The target is a bacterial four helix bundle protein.

Target sequence: MGARTYEDLEIWQRSHAFVLRMYAITANFPREELFGLSSQLRRAAVSIAANIAEGFVKRSKNEKLRFYNIAHGSLEECRYYLRLALDLKYADTTAETRELAEISRMFDAYQRAIAASRYKSLAGFAIGVASGCWLLASGFRW

Starting nanobody (both chains are numbered sequentially): QVQLVESGGGLVQAEGSLRLSCLVSGDVDDLVNVGWYRQAPGKQREFVARILVLDSIKYADSVRGRFTISKDNSKKTLYLQMGSLQPEDTAVYYCRLIHFRQYWGQGTQVTVSS

In silico complex, binder last:
Amino acid sequence: MGARTYEDLEIWQRSHAFVLRMYAITANFPREELFGLSSQLRRAAVSIAANIAEGFVKRSKNEKLRFYNIAHGSLEECRYYLRLALDLKYADTTAETRELAEISRMFDAYQRAIAASRYKSLAGFAIGVASGCWLLASGFRW
Amino acid sequence: QVQLVESGGGLVQAEGSLRLSCLVSGDVDDLVNVGWYRQAPGKQREFVARILVLDSIKYADSVRGRFTISKDNSKKTLYLQMGSLQPEDTAVYYCRLIHFRQYWGQGTQVTVSS
């Protein structure tokens, strides 16, 4: 039994937890950053999880890869913002940066698995999960 | 455990000068994001000057050219040299440090008489 919604995906779960962490951290940034770094980091973080969710429901492998690539790009944008926050002394973002590195490796593996499946039939999961989880019974685990 | 203590305030006549100091104690090796704010009676606290990473300095328009912010990392001290003081500069002056959270001093009164 594969993932029934994007909420069953570990990559989404960890990305969503990261989003929540970014809201907590940026709440403590100086007020002068409310419409600056705080806003930019929140937007980029939300984009990670939102694009995973959107890619999950796409049936085309190419469309899935497009959305997951957008999500991965937003992850790298967050990596920069965390480094900036650290250098400006707004927050010690070391642990969150390590978490992003782990999520990034999950993105690499997930995208490779989707790309490799171009030469194999998709064993369908009928509810919104199948395309994101077509390697469920094999070694597609992180 | 980080503490900020301002000093150097007082009463001064218009056109006079004062130098404020802010001593930072605790586990802070480098004063990267520091600044001065002030609050006049009945008004909101307002920005005066700050130093950011790479020693980038910004001043409020109302003090540009009259005030100079500086720091001494070895003494863990932030300074505000105030010149050409006017009665409208009368306020409680606070130093602020951002070091993974915001820290404020207790404030020092500056009163400029005409």

All structures and effects described here come from computation, and none from experiment.

## Candidate 1

Q: The starting nanobody is the initial parent sequence, the best design so far, and has no reliably modelled position on the target. What happens with the binder edits N33Y in CDR1 and I98Y in CDR3?

A: Computed binding goes down, so the parent stays. The added aromatic rings give no dependable pose, leaving no contacts to explain the drop.

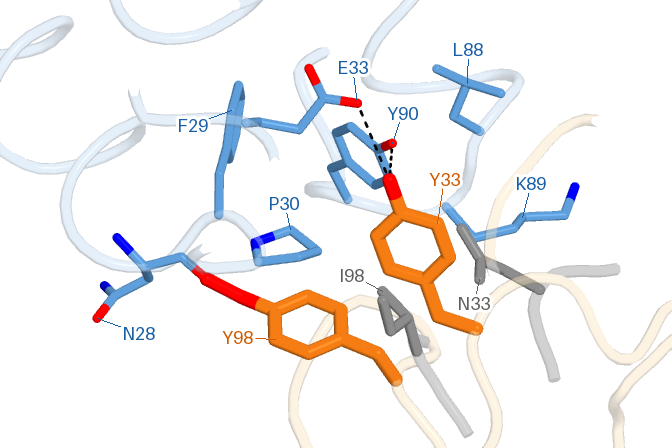
I98Y and N33Y near target P30, L88 and Y90, with old side chains gray, new ones orange and target residues blue. Only one of the repeated predictions is pictured each time, with dashes for its possible hydrogen bonds; the description keeps to bonds found in a majority of the models.

## Candidate 2

Q: With no established contacts to lose, how does the parent respond to V53D in CDR2 and I98E and H99P in CDR3?

A: These edits are predicted to weaken binding and are dropped. They add negative charge and restrict the CDR3 backbone, but the placement remains too uncertain to assign a cause.

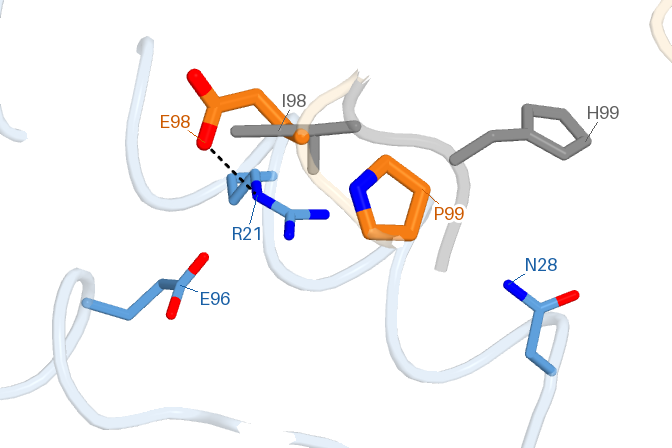
I98E and H99P near target R21, N28 and E96, with the old binder laid onto the new pose.

## Candidate 3

Q: V53K adds a positive charge to CDR2, while R96N removes one from CDR3 and I98F adds a ring. None of the old residues has a known partner. What follows?

A: Predicted binding falls, and the parent is kept. Again no trustworthy complex emerges to show why.

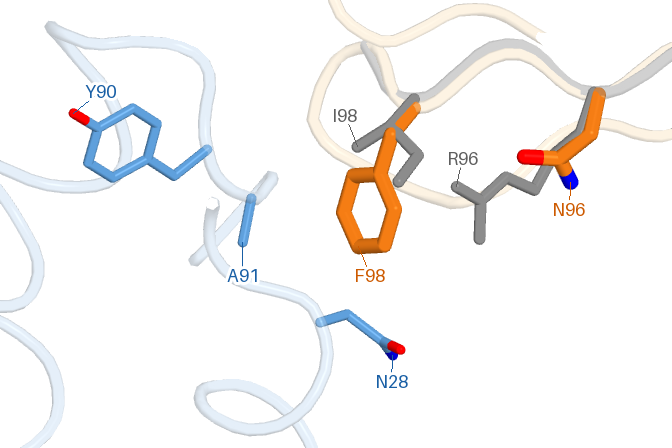
I98F and R96N near target N28, Y90 and A91, with the old binder laid onto the new pose.

## Candidate 4

Q: On the same unplaced parent, I98F and F100I swap side chains within CDR3, and V53G removes one from CDR2. What is the effect?

A: The combination is predicted to weaken binding and is set aside. The binder's position is still unresolved, as is the reason.

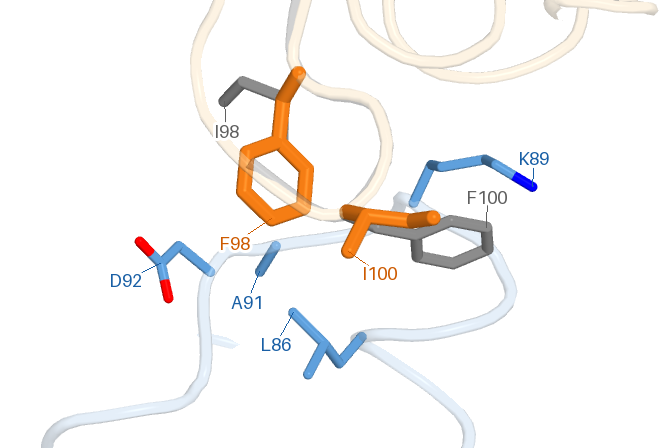
F100I and I98F near target L86, K89, A91 and D92, with the old binder laid onto the new pose.

## Candidate 5

Q: Binder V32 in CDR1 and H99 in CDR3 likewise have no defined contacts. What do V32T and H99F do?

A: Computed binding goes up, and this becomes the parent sequence. A pose now emerges, with F99 resting against target K89 and T32 making no lasting contact. Phenylalanine may suit the long hydrocarbon stem of that lysine, although an indirect contribution from T32 is possible.

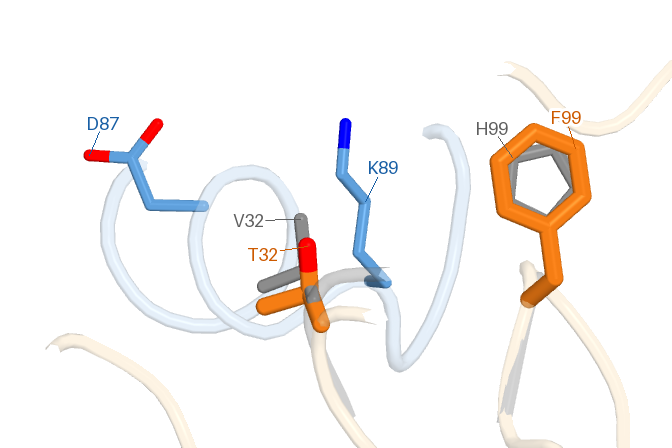
V32T and H99F near target D87 and K89.

## Candidate 6

Q: In CDR3, I98 lies against target P30 and Y90, and Q102 grazes target N28, F29 and P30. V34 in CDR1 has no regular partner. How do V34I, I98L and Q102P fare?

A: They are predicted to strengthen binding greatly, and all pass into the parent. L98 keeps the contacts with P30 and Y90, P102 settles against N28, and I34 stays clear of the target. The pose shifts, bringing binder L52 and K58 against target E32, while binder R96 loses its salt bridge to that residue. Leucine's different branching and proline's rigidity may seat CDR3 better, but their shares cannot be separated.

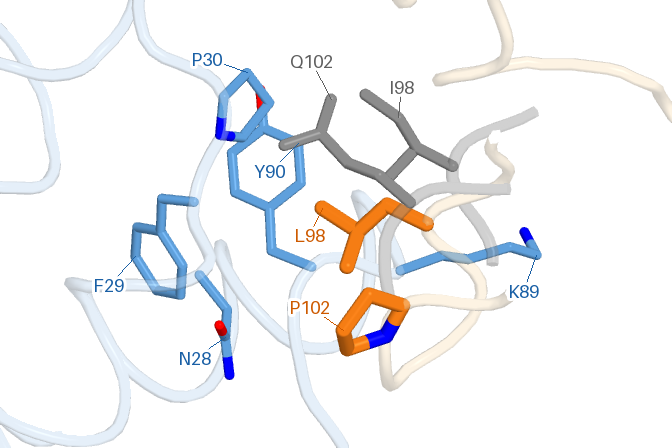
I98L and Q102P near target N28, F29, P30 and Y90.

## Candidate 7

Q: In CDR2, R50 forms a salt bridge with target E32, which K58 also touches. F100 in CDR3 lies along target L86, K89, A91 and D92, sharing a backbone hydrogen bond with K89. What comes of R50N, K58D and F100Y?

A: Predicted binding rises, making this the parent. N50 hydrogen-bonds to E32, and D58 forms a salt bridge with target R31 despite sitting near the like-charged E32. Y100 keeps the ring's contacts, and its backbone bonding extends to D92. Binder F47 also meets R31, while L98 reaches target N28 and R96 hydrogen-bonds to the N28 backbone. Together these additions plausibly outweigh the lost salt bridge.

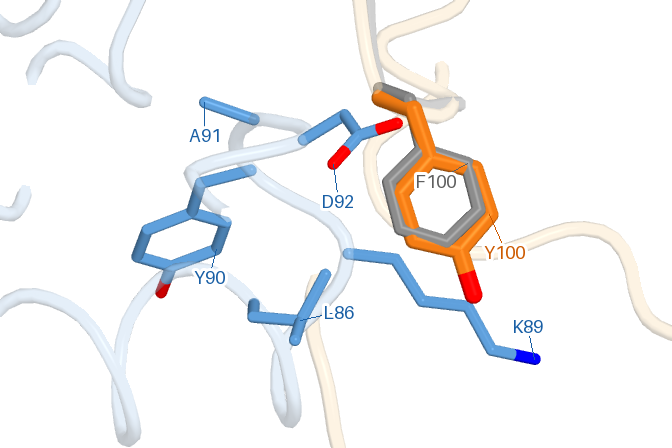
F100Y beside target L86, K89, A91 and D92.

## Candidate 8

Q: N50 bonds to target E32, L98 touches target N28, F29, P30 and Y90, and Y100 lies along target L86, K89, A91 and D92. What if N50R, L98I and Y100F restore the original residues?

A: Computed binding goes down sharply, so the parent stands. No reliable pose remains. All these residues appeared together in the docked candidate 5, which suggests that their effect depends on the surrounding sequence.

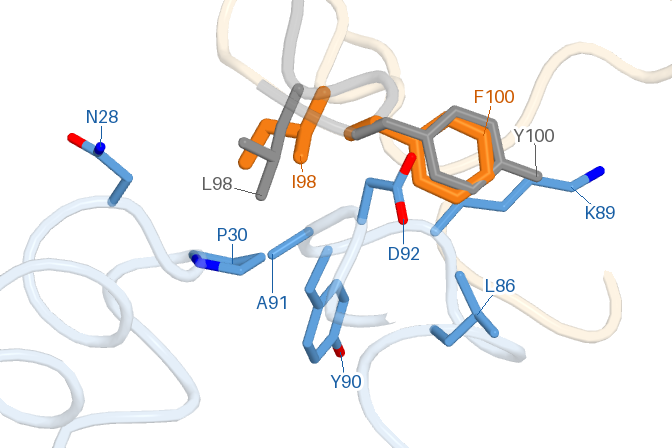
Y100F and L98I near target N28, P30, K89 and D92.

## Candidate 9

Q: Binder N33 hydrogen-bonds to the backbone of target L88 and touches Y90. L52 rests on target P30 and E32, and D58 pairs with R31. How do N33M, L52N and D58Y change things?

A: They are predicted to weaken binding considerably and are not kept. M33 touches P30 and Y90 but loses the hydrogen bond, and Y58 has no consistent partner. N52 gains a hydrogen bond to E32, which apparently cannot offset the polar interactions lost at positions 33 and 58.

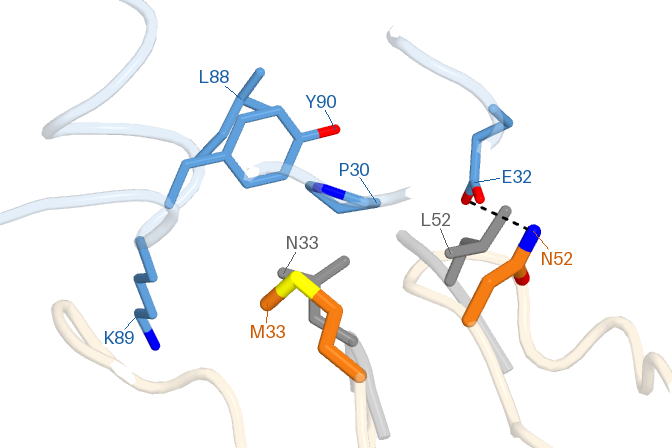
N33M and L52N near target P30, E32, L88 and Y90.

## Candidate 10

Q: R96 bonds to the backbone of target N28, L98 sits between target P30 and Y90, and Y100 follows the target loop around K89. What do R96K, L98T and Y100T bring?

A: Predicted binding drops steeply, and the parent is retained. The pose becomes uncertain. Threonine offers much less nonpolar surface than leucine or tyrosine, so CDR3 may lose its hold, and lysine may not reproduce arginine's hydrogen bond.

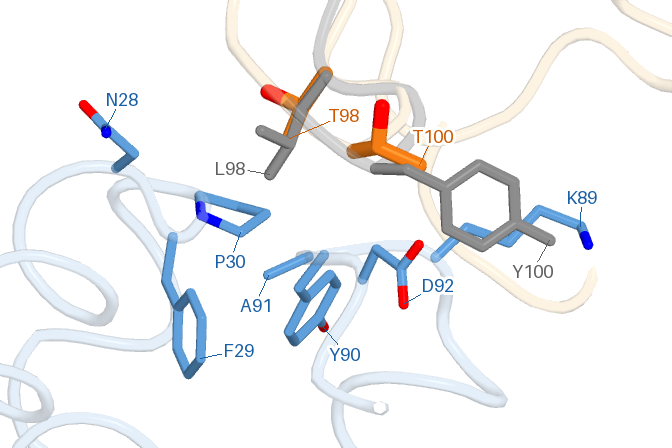
Y100T and L98T near target P30, K89, Y90 and D92.

## Candidate 11

Q: Binder N33 bonds to the target L88 backbone, and F99 leans on target K89. What is the result of N33R with F99Y?

A: There is a large fall in computed binding, and neither edit is adopted. Y99 still touches K89. R33 contacts K89 and Y90, but gives up the hydrogen bond and puts positive charge beside the lysine. That makes it the likelier cause, though it is not tested alone.

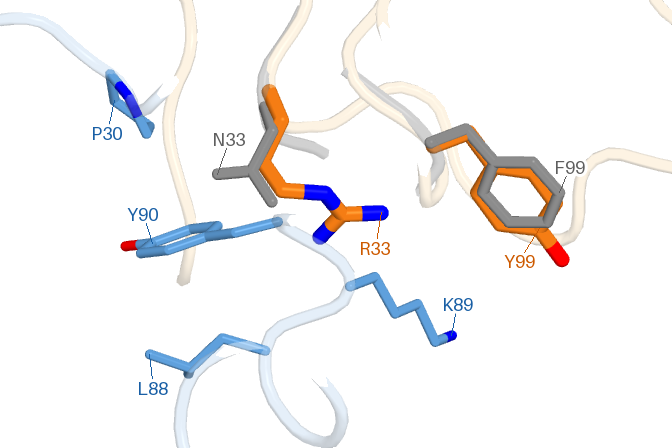
N33R and F99Y near target L88, K89 and Y90.

## Candidate 12

Q: In CDR2, L52 contacts target P30 and E32, while Y59 has no stable contact. What happens with L52T and Y59M?

A: The pair is predicted to strengthen binding and joins the parent sequence. T52 stays against E32 but leaves P30, M59 brushes target R31, and binder V53 now reaches target L88. A smaller, more polar residue may fit better beside the glutamate and let the loop settle, though M59 could also contribute.

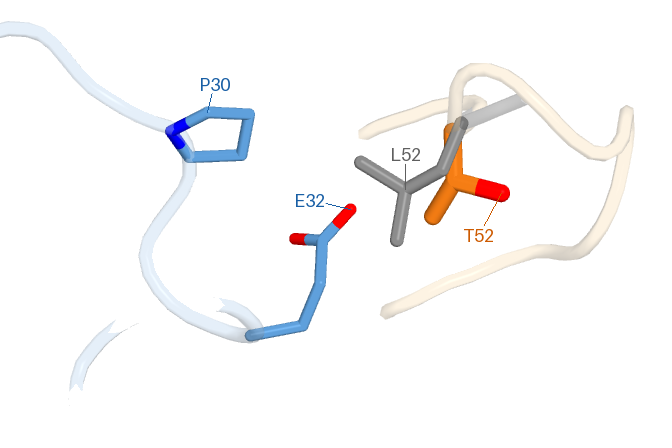
L52T near target P30 and E32.

## Candidate 13

Q: D58 pairs with target R31, F99 touches target K89, and Y100 spans target L86, K89, A91 and D92. Do the chemically conservative edits D58E, F99L and Y100W matter?

A: Computed binding goes down substantially, leaving the parent in place. L99 still meets K89, and W100 keeps the old contacts while adding a hydrogen bond to the L86 backbone. However, E58 loses the salt bridge yet remains near target E32, and binder L98 slips off target N28. The longer acid may suffer the repulsion without the compensating attraction.

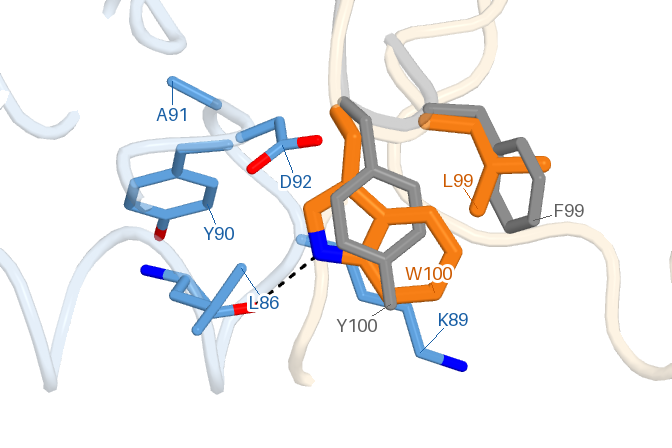
Y100W and F99L near target L86, K89, A91 and D92.

## Candidate 14

Q: T52 touches target E32, L98 nestles against target P30 and Y90, and Y100 runs along the loop around target K89. Where do T52Y, L98Y and Y100Q lead?

A: They are predicted to weaken binding markedly and are discarded. The binder adopts a different pose, with Y52 against target M106, A109 and Y110, Y98 touching E10 and hydrogen-bonding to Q13, and Q100 skimming D8 and Q13. Extra bulk at 98 and the missing ring at 100 may spoil the original fit.

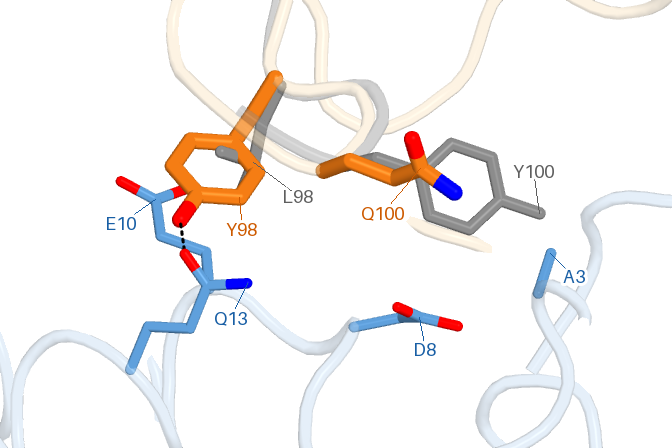
L98Y and Y100Q near target D8, E10 and Q13, with the old binder laid onto the new pose.

## Candidate 15

Q: Binder N33 bonds to the target L88 backbone, T52 meets target E32, and Y100 shares backbone bonds with target K89 and D92. How do N33T, T52Y and Y100F compare?

A: Predicted binding declines, so the parent carries on. F100 preserves the tyrosine's contacts, and Y52 stays on E32, which binder N50 and D58 now also engage. T33 touches only target P30, and binder V53 leaves L88. The lost links to L88 seem the likeliest explanation.

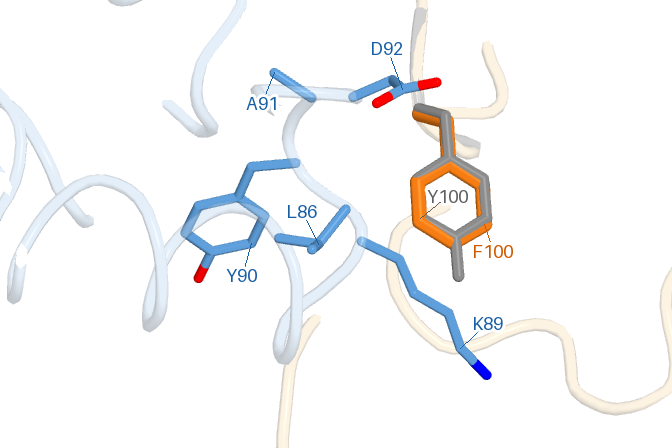
Y100F beside target L86, K89, A91 and D92.

## Candidate 16

Q: Binder N33 and V53 both contact target L88, the former through a hydrogen bond. What do N33I and V53G do?

A: Computed binding goes down, and the parent is unchanged. I33 touches target Y90 and G53 only grazes target E32, so neither holds L88. Binder D29 gains a salt bridge with target K89 and T52 a hydrogen bond to E32, but these appear insufficient to compensate.

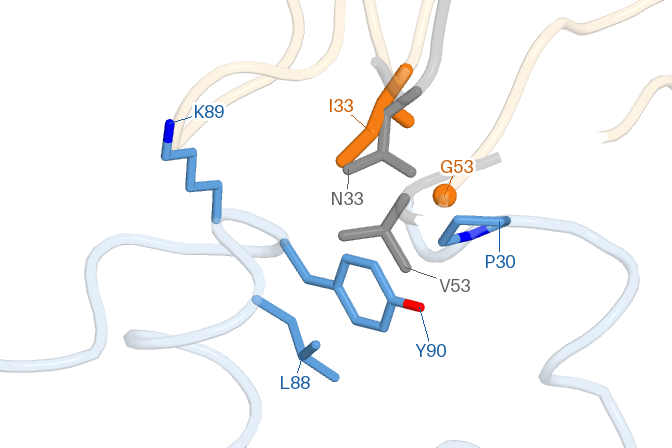
N33I and V53G near target P30, L88 and Y90.

## Candidate 17

Q: T52 lies against target E32, L98 against target N28, F29, P30 and Y90, and P102 against N28. What follows from T52Y, L98E and P102K?

A: A large loss of binding is predicted, and the edits are rejected. No dependable pose survives. Since Y52 is compatible with docking in candidate 15, suspicion falls on placing a charge in the largely nonpolar site at 98, or on losing proline's rigidity.

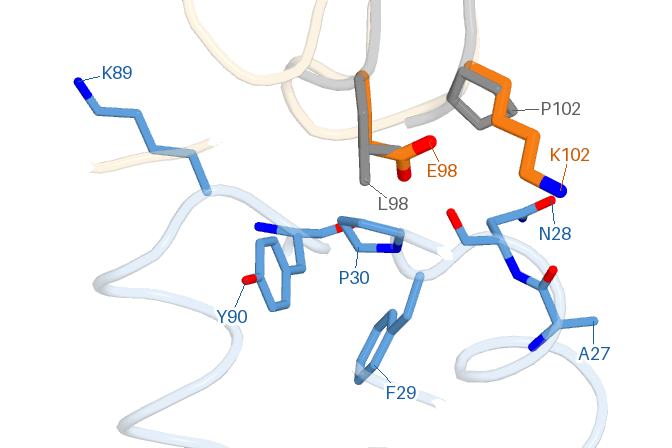
L98E and P102K near target N28, P30 and Y90, with the variant laid onto the earlier design's pose.

## Candidate 18

Q: R96 hydrogen-bonds to the target N28 backbone, and L98 fits against target P30 and Y90. What is the effect of R96D and L98F?

A: Computed binding falls heavily, so the parent remains. The binder can no longer be placed with confidence. Aspartate cannot donate arginine's hydrogen bond, and phenylalanine may be too bulky here; either could be responsible.

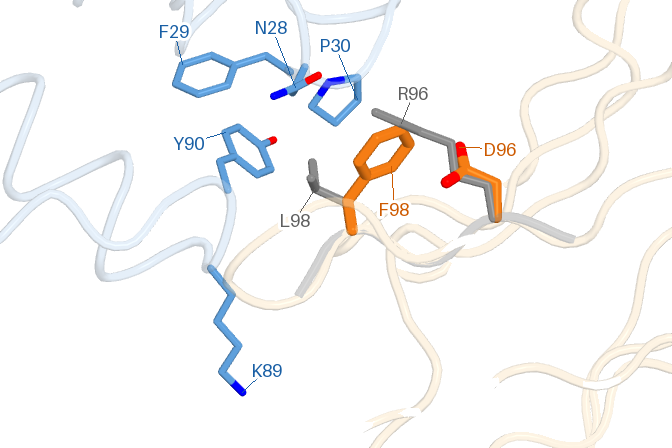
L98F and R96D near target N28, P30 and Y90, with the variant laid onto the earlier design's pose.

## What this target wants

The best design is candidate 12, which carries V32T, V34I, R50N, L52T, K58D, Y59M, I98L, H99F, F100Y and Q102P. Its interface is confidently modelled, and its predicted binding is far stronger than the start's.

Final sequence: QVQLVESGGGLVQAEGSLRLSCLVSGDVDDLTNIGWYRQAPGKQREFVANITVLDSIDMADSVRGRFTISKDNSKKTLYLQMGSLQPEDTAVYYCRLLFYRPYWGQGTQVTVSS

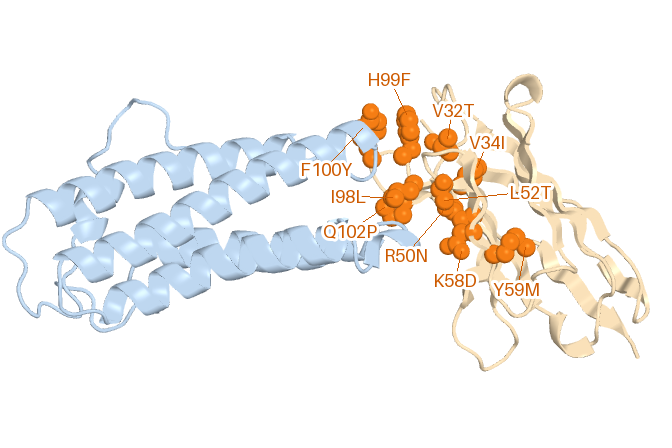
The whole final complex, with the target pale blue, the binder pale orange and side chains that differ from the start as orange spheres.

The predictions favor a binder that spans the target stretches N28 to E32 and L86 to D92, though the edits come in groups and individual preferences are inferred. CDR3 carries much of the interface: leucine at 98 against target P30 and Y90, phenylalanine at 99 on K89, and tyrosine at 100, whose backbone pairs with K89 and D92. Phenylalanine at 100 can make the same contacts. Arginine at 96 and proline at 102 hold target N28.

Around this core, the predictions favor asparagine at binder 33 for its hydrogen bond to the target L88 backbone, valine at 53 against L88, and a small threonine at 52 beside target E32. Target R31 is met by the short aspartate at 58 and by framework F47.

They argue against replacing binder N33, especially with a positive charge near target K89, and against lengthening or removing the acid at 58. They also disfavor polar, charged or aromatic residues at 98, giving up the ring at 100, and trading away arginine at 96.